Q: A tryptophan sits in a loop of the target, the Bacillaceae bacillithiol system protein YtxJ. How does the starting nanobody meet it?

The target is MSQQKIITVEEFETIAQEQQTFLIFKASTTCNISEDAFVEYNTYMSKNESLPSYYLYVQEARPLSNHIAEKYGVRHQSPQVLYVQNGEVTWNESHWRITVDSLTKHIG

The starting nanobody is QVQLVESGGGLVQAGGSLRLSCAASGSISSISPRGWYRQAPGKQRELVAAIYTGGSTFYADSVKGRFTLSRDNAKNTVYLQMNSLKPEDTAVYYCNVYTGTDYWGQGTQVTVSS

This is the structural model for those sequences.
């Protein structure tokens, strides 16, 4: 799998400095919709392995989750996917709207 | 192109039941997420219930235990069974399908009299 788990703000900032384009997925460990969205995200990534992609669990990485929302000015949600291009989130989506179809339509 | 045909709205006494249907047609997957929103006069449209591609469901707190969402993939149709209806449930109910693009039905009126 090309997806890498991140936990700390330091890990994330290193990624953000080194990568121009990447995907972030925020997961929750406590809800069925997050499980279904994670399946959709992983399915999308199995067909798009060249896209750098990172995931976090909000329950274990709350400072990182808050930092991401503050840095990009995008309201926190869980589950949530954020597509970063050139230092900006150009698309984000949440909950039941995270699907292979929506990822494909907005990312490629 | 996607078309949504809603049915099942109407006038009902408090405590009664209605079943809304939303049949989807056109270029759409049978597993695309679907939901029902409602809008009461003078209020914002709100999500009532949704069913995800994996089958997980969401219900607004105000309808939990009273409303049940189900999906018939063969008919490309979702149903909202509304039981124990209250005057506060009075609204126009809109079917929504999301494929990466939102599609909306025209709405069906539900009126619950006291």
């Amino acid at each position: 799998m090309s997806q890498q788990k991140i936990i700390t703000v330091e890990e994330f900032e290193t990624i953000a400095q080194e990568q121009q384009t990447f995907l972030i997925f925020k997961a929750s460990t406590t809800c069925n919709i997050s499980e279904d969205a994670f399946v959709e995200y992983n399915t999308y990534m199995s067909k798009n392995e060249s896209l750098p992609s990172y995931y976090l669990y909000v329950q274990e990485a709350r400072p990182l989750s808050n930092h991401i929302a503050e840095k990009y000015g995008v309201r926190h949600q869980s589950p949530q996917v954020l597509y970063v291009q050139n230092g900006e989130v150009t698309w984000n989506e949440s909950h039941w709207r995270i699907t292979v179809d929506s990822l494909t339509k907005h990312i490629g | 192109q996607v078309q949504l045909v809603e049915s099942g709205g109407g006038l009902v006494q408090a405590g009664g039941s209605l079943r809304l249907s939303c049949a989807a047609s056109g270029s759409i997957s049978s597993i695309s997420p679907r939901g029902w929103y409602r809008q009461a006069p003078g209020k914002q449209r709100e999500l009532v219930a949704a069913i995800y591609t994996g089958g997980s469901t969401f219900y607004a707190d105000s309808v939990k235990g009273r409303f049940t969402l189900s999906r018939d993939n063969a008919k490309n149709t979702v149903y909202l069974q509304m039981n124990s209806l209250k005057p506060e449930d009075t609204a126009v109910y809109y079917c929504n399908v999301y494929t990466g693009t939102d599609y909306w039905g025209q709405g069906t009126q539900v009126t619950v009299s006291s």

A: Binder P33, Y37, L47, A50 and Y52 surround that residue, target W96. CDR2 also reaches the target's acidic D36 and E40, while CDR3 meets its E93 and R97. Numbering is sequential along each chain, not an antibody scheme. All structures and effects on binding here are computed, not measured.

Q: Each round mutates the best design so far, the template. Does G100Y, in CDR3, bind less well than the starting template?

A: Yes, it is predicted to bind less well. The glycine lies just within reach of target S102, K105 and H106, and with tyrosine there is no reliable binding pose. A ring may be too bulky here.

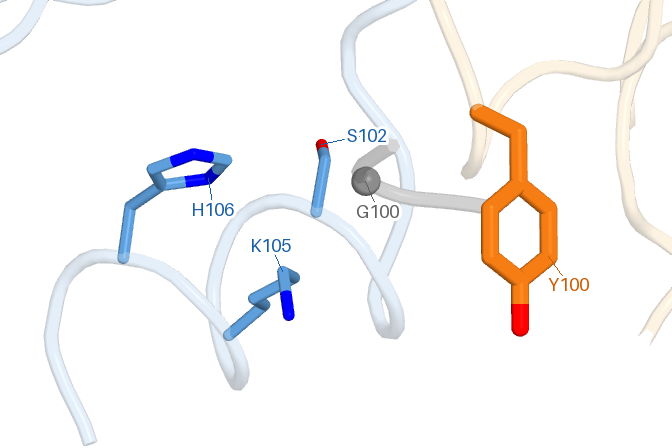
G100Y is overlaid on the template's pose, with the old residue gray, the new one orange, and target S102, K105 and H106 blue. Only one of the repeated predictions is pictured each time, with dashes for its possible hydrogen bonds; the text follows the consensus of the predictions, so the two can differ.

Q: What does Y98D, also in CDR3, do to the interaction?

A: It loosens the predicted interaction. Binder Y98 hydrogen-bonds to target E93 and rests against R97 and S102. The variant cannot be placed with confidence, but aspartate is shorter and would probably be repelled by E93.

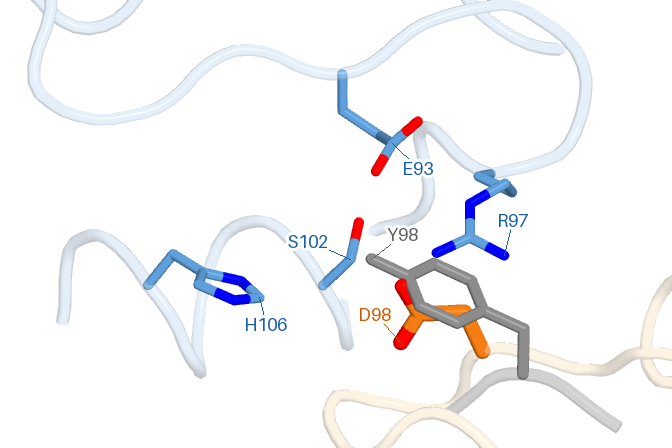
Y98D is shown with target E93, R97, S102 and H106.

Q: Does G54R, in CDR2, bind more tightly than the template?

A: Yes, more tightly in the prediction, so it becomes the template. Glycine only grazes target D36, whereas arginine forms a salt bridge with it and lies against both D36 and V39. That pairing of charges seems to outweigh a lost hydrogen bond from binder S56's backbone to D36.

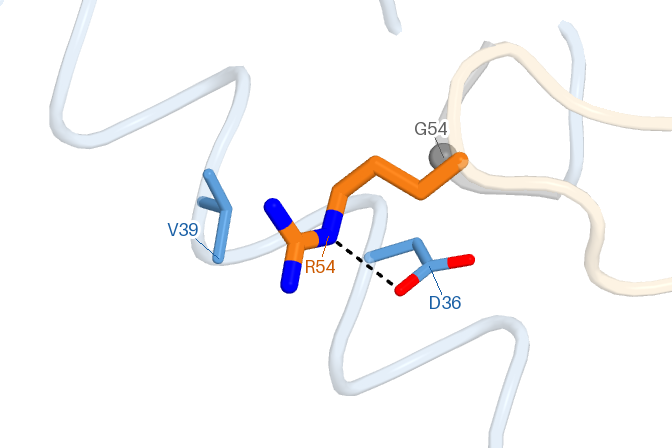
G54R is shown with target D36 and V39.

Q: Does Y52R in CDR2, with T99S in CDR3, bind less well?

A: Yes, predicted binding is far weaker. Binder Y52 nestles among target I33, D36, A37, W96 and I98, hydrogen-bonding to the backbone of H95 and I98. Binder T99 only brushes target D101 and S102. No dependable pose emerges. Losing the tyrosine's contacts looks costlier, but this pair cannot separate the mutations.

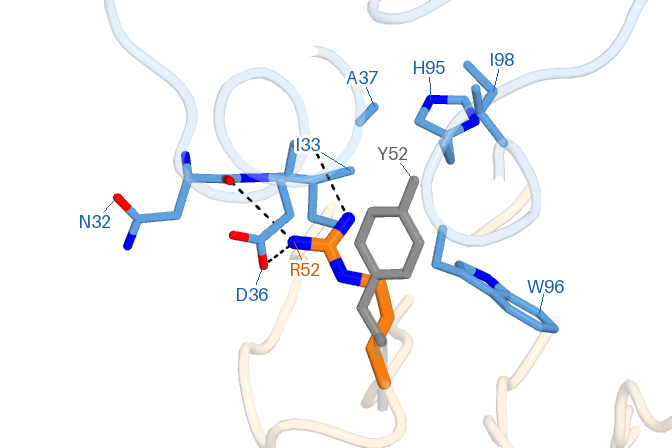
Y52R is shown with target N32, I33, D36, A37, H95, W96 and I98.

Q: Say what D102T, in CDR3, does to the interaction.

A: It greatly loosens the modelled interaction. Binder D102 forms a salt bridge with target R97, which neutral threonine cannot do. That may be why the variant has no clear pose.

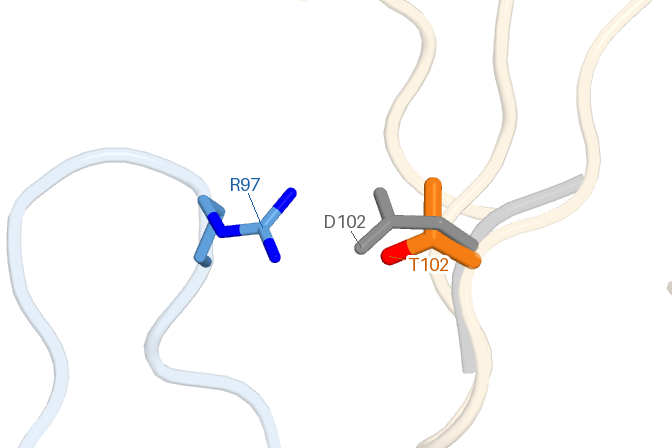
D102T is overlaid on the template's pose beside target R97.

Q: Does G55H in CDR2, with Y98F, bind more tightly?

A: No, it is expected to bind far less tightly. Binder G55 lies at the edge of target D36, where histidine might crowd the loop. Phenylalanine lacks the hydroxyl that binder Y98 offers target E93. The pose is uncertain, and either mutation could be responsible.

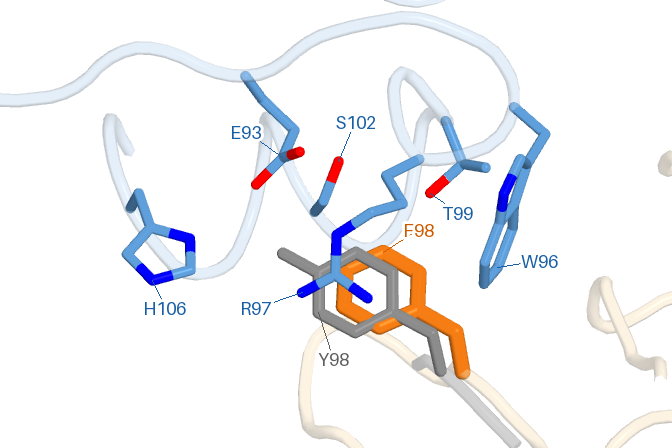
Y98F is shown with target E93, W96, R97, T99, S102 and H106.

Q: Does D102L bind less well than the template?

A: Yes, far less well by prediction, with no trustworthy pose. Leucine also gives up the salt bridge to target R97. Since polar and hydrophobic replacements both fare badly, the negative charge is probably what matters.

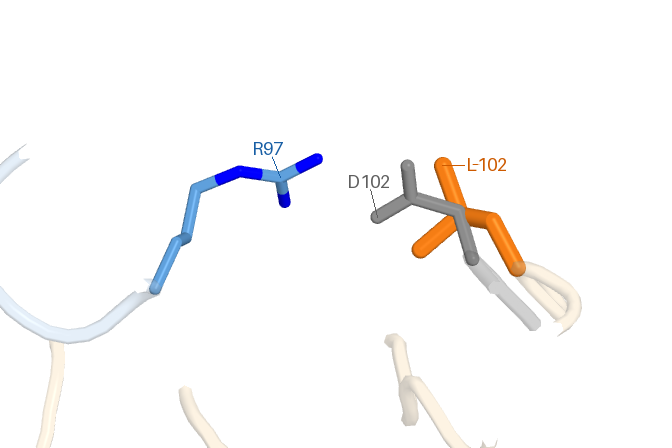
D102L is overlaid on the template's pose beside target R97.

Q: What does Y52S do to the interaction?

A: It tightens the predicted interaction and joins G54R in the template. Serine trades the tyrosine's broad packing and its bonds to the target backbone for a hydrogen bond to target D36. Meanwhile binder F58 comes to rest on target W96. The smaller residue may let CDR2 settle more favorably.

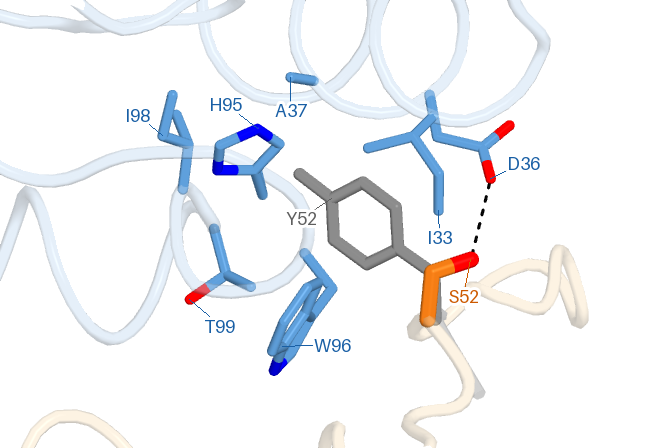
Y52S is shown with target I33, D36, A37, H95, W96, I98 and T99.

Q: Does T53Y with R54S, both in CDR2, bind more tightly?

A: No, computed binding is much weaker. Binder T53 hardly reaches target E40 and T99, while tyrosine packs against E40 and hydrogen-bonds to it. Serine reduces the arginine's salt bridge with target D36 to a hydrogen bond. Binder F58 gains contact with target I33, and binder S56 leaves target N32. The lost salt bridge is a plausible cause, though neither mutation is tested alone.

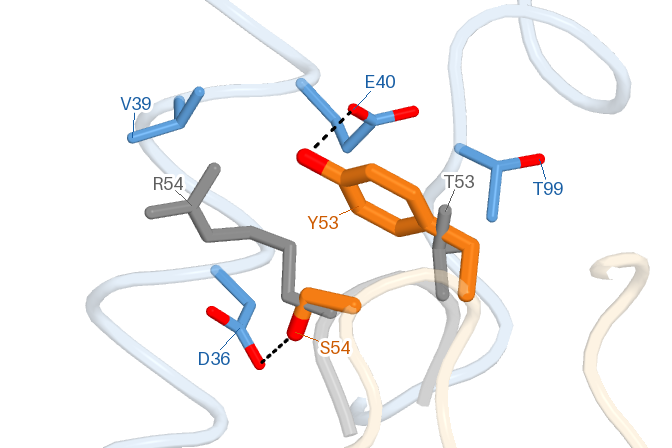
T53Y and R54S are shown with target D36, V39, E40 and T99.

Q: Does S52R bind less well than the template?

A: Yes, it is predicted to bind far less well. Serine's hydrogen bond to target D36 goes, and no convincing pose remains. Arginine is therefore unfavorable here even without T99S. Both serine and tyrosine are accommodated, so the trouble may be fitting a long, charged side chain beside target W96.

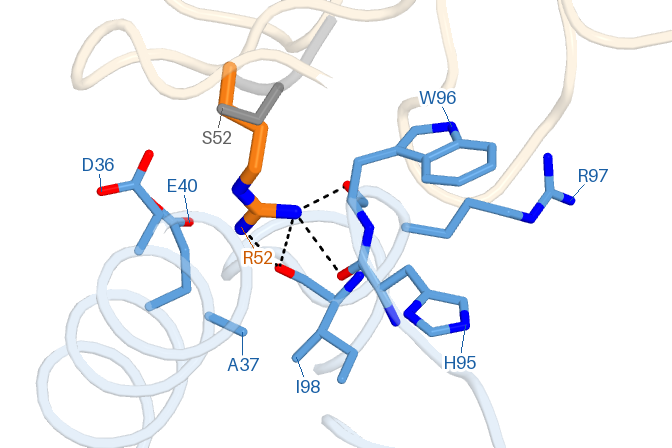
S52R is shown with target D36, A37, E40, H95, W96, R97 and I98.

Q: Say what G100A does to the interaction.

A: It sharply loosens the computed interaction. In this template, binder G100's backbone hydrogen-bonds to target H106. Adding just a methyl group leaves the pose unresolved, suggesting that the loop needs glycine's small size or backbone freedom.

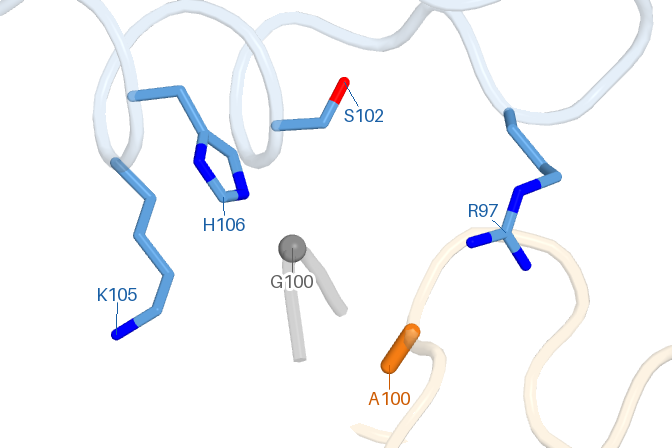
G100A is overlaid on the template's pose with target R97, S102, K105 and H106.

Q: Does G100R bind more tightly than the template?

A: No, far less tightly, the prediction says. The variant has no settled pose to support the backbone bond to target H106. Aromatic, small and charged replacements all lose ground, which points to a need for glycine itself.

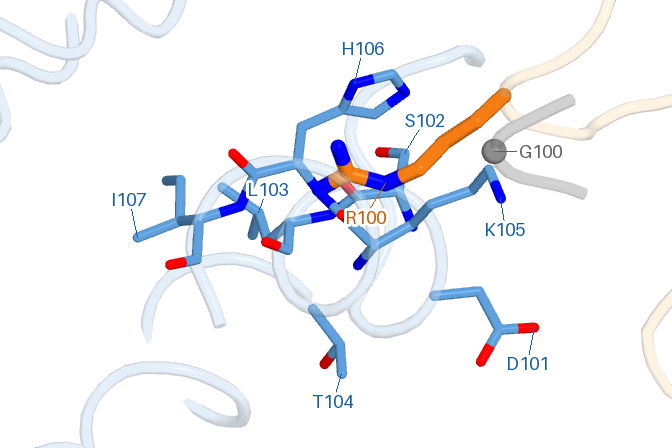
G100R is overlaid on the template's pose with target residues D101 through I107.

Q: Does T57S with F58I, both in CDR2, bind less well?

A: No, it is predicted to bind better, and both mutations enter the template. Binder T57 skims target I33, while serine makes no lasting contact. Isoleucine at 58 sits against target W96, as phenylalanine does. It may fit more snugly, but the contacts neither explain the gain nor show which mutation earns it.

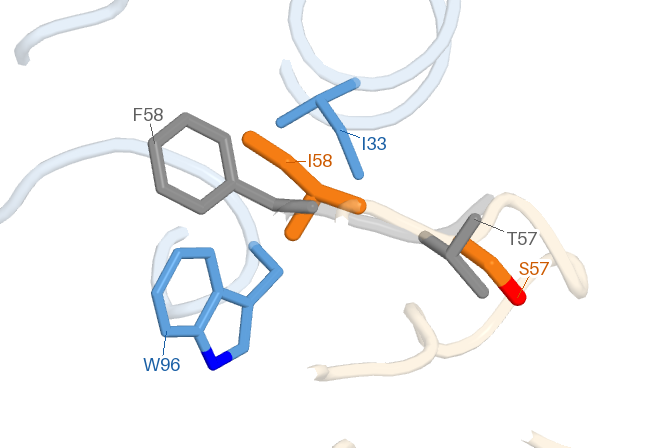
T57S and F58I are shown with target I33 and W96.

Q: What do I31R and R34K, in CDR1, do to the interaction?

A: Nothing notable; the predicted interaction holds, and the template stays as it is. Neither original residue engages the target steadily. Arginine at 31 only just reaches target E40, and lysine at 34 stays out of contact. Binder T53 gains packing against target T99, without evident benefit.

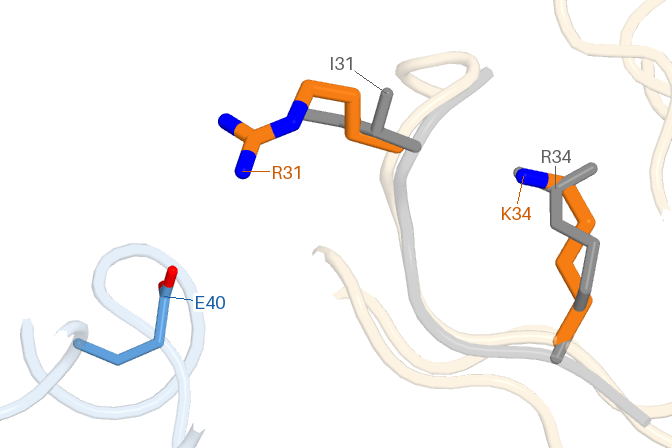
I31R and R34K are shown with target E40.

Q: Does I58W bind more tightly than the template?

A: No, modelled binding is far weaker. The isoleucine's contact with target W96 disappears, and the new tryptophan only grazes target I33. Its double ring may be too large for a space that accepts isoleucine or phenylalanine.

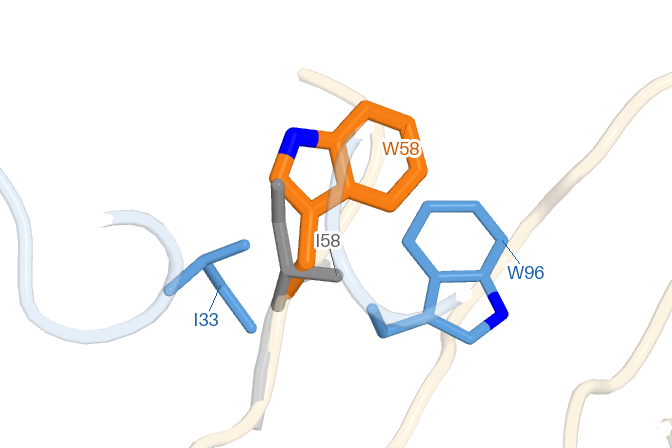
I58W is shown with target I33 and W96.

Q: Does T99L, in CDR3, bind less well?

A: Yes, it is expected to bind much less well. Threonine lightly touches target D101 and S102, and leucine is just as marginal against K105. Elsewhere, binder P33 loses its packing with target W96, and binder T101 its hydrogen bond to target K105. The larger side chain may shift the binder enough to disturb both.

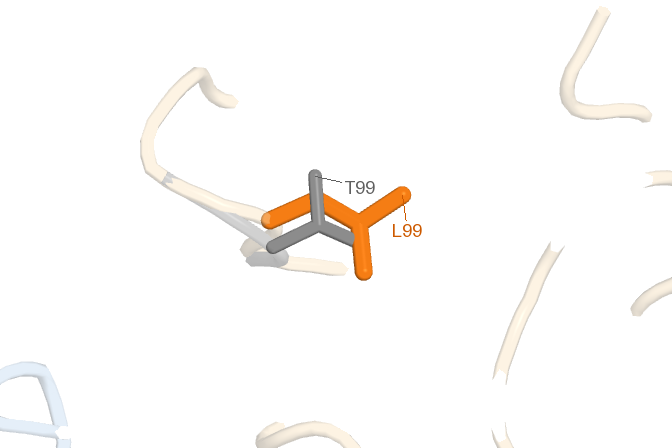
The binder's T99L mutation is shown in close-up.

Q: Which design comes out best overall?

A: The one carrying Y52S, G54R, T57S and F58I. It is predicted to bind far better than the starting nanobody, with a confidently modelled interface.

Its sequence is QVQLVESGGGLVQAGGSLRLSCAASGSISSISPRGWYRQAPGKQRELVAAISTRGSSIYADSVKGRFTLSRDNAKNTVYLQMNSLKPEDTAVYYCNVYTGTDYWGQGTQVTVSS

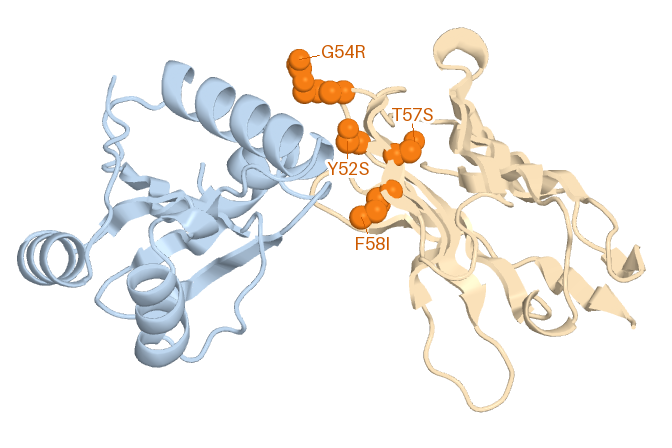
The whole final complex is shown with the target pale blue, the binder pale orange, and the side chains that differ from the start as orange spheres.

Q: What does this target want from a binder?

A: The predictions favor a nonpolar cradle for target W96, made of binder P33, L47, A50 and I58. Around target D36 they favor polar partners: serines at binder 52 and 56 for hydrogen bonds, and arginine at 54 for a salt bridge. In CDR3, they favor tyrosine at 98 for target E93, glycine at 100 for a backbone bond to target H106, and aspartate at 102 for target R97. Binder T101 adds a hydrogen bond to target K105, though it is never varied.

They disfavor arginine at binder 52, tryptophan at 58, aspartate at 98, leucine at 99, a side chain at 100 and loss of the charge at 102. More contact at one position is not always better: a small residue can be preferred, apparently because it leaves its neighbors room to engage.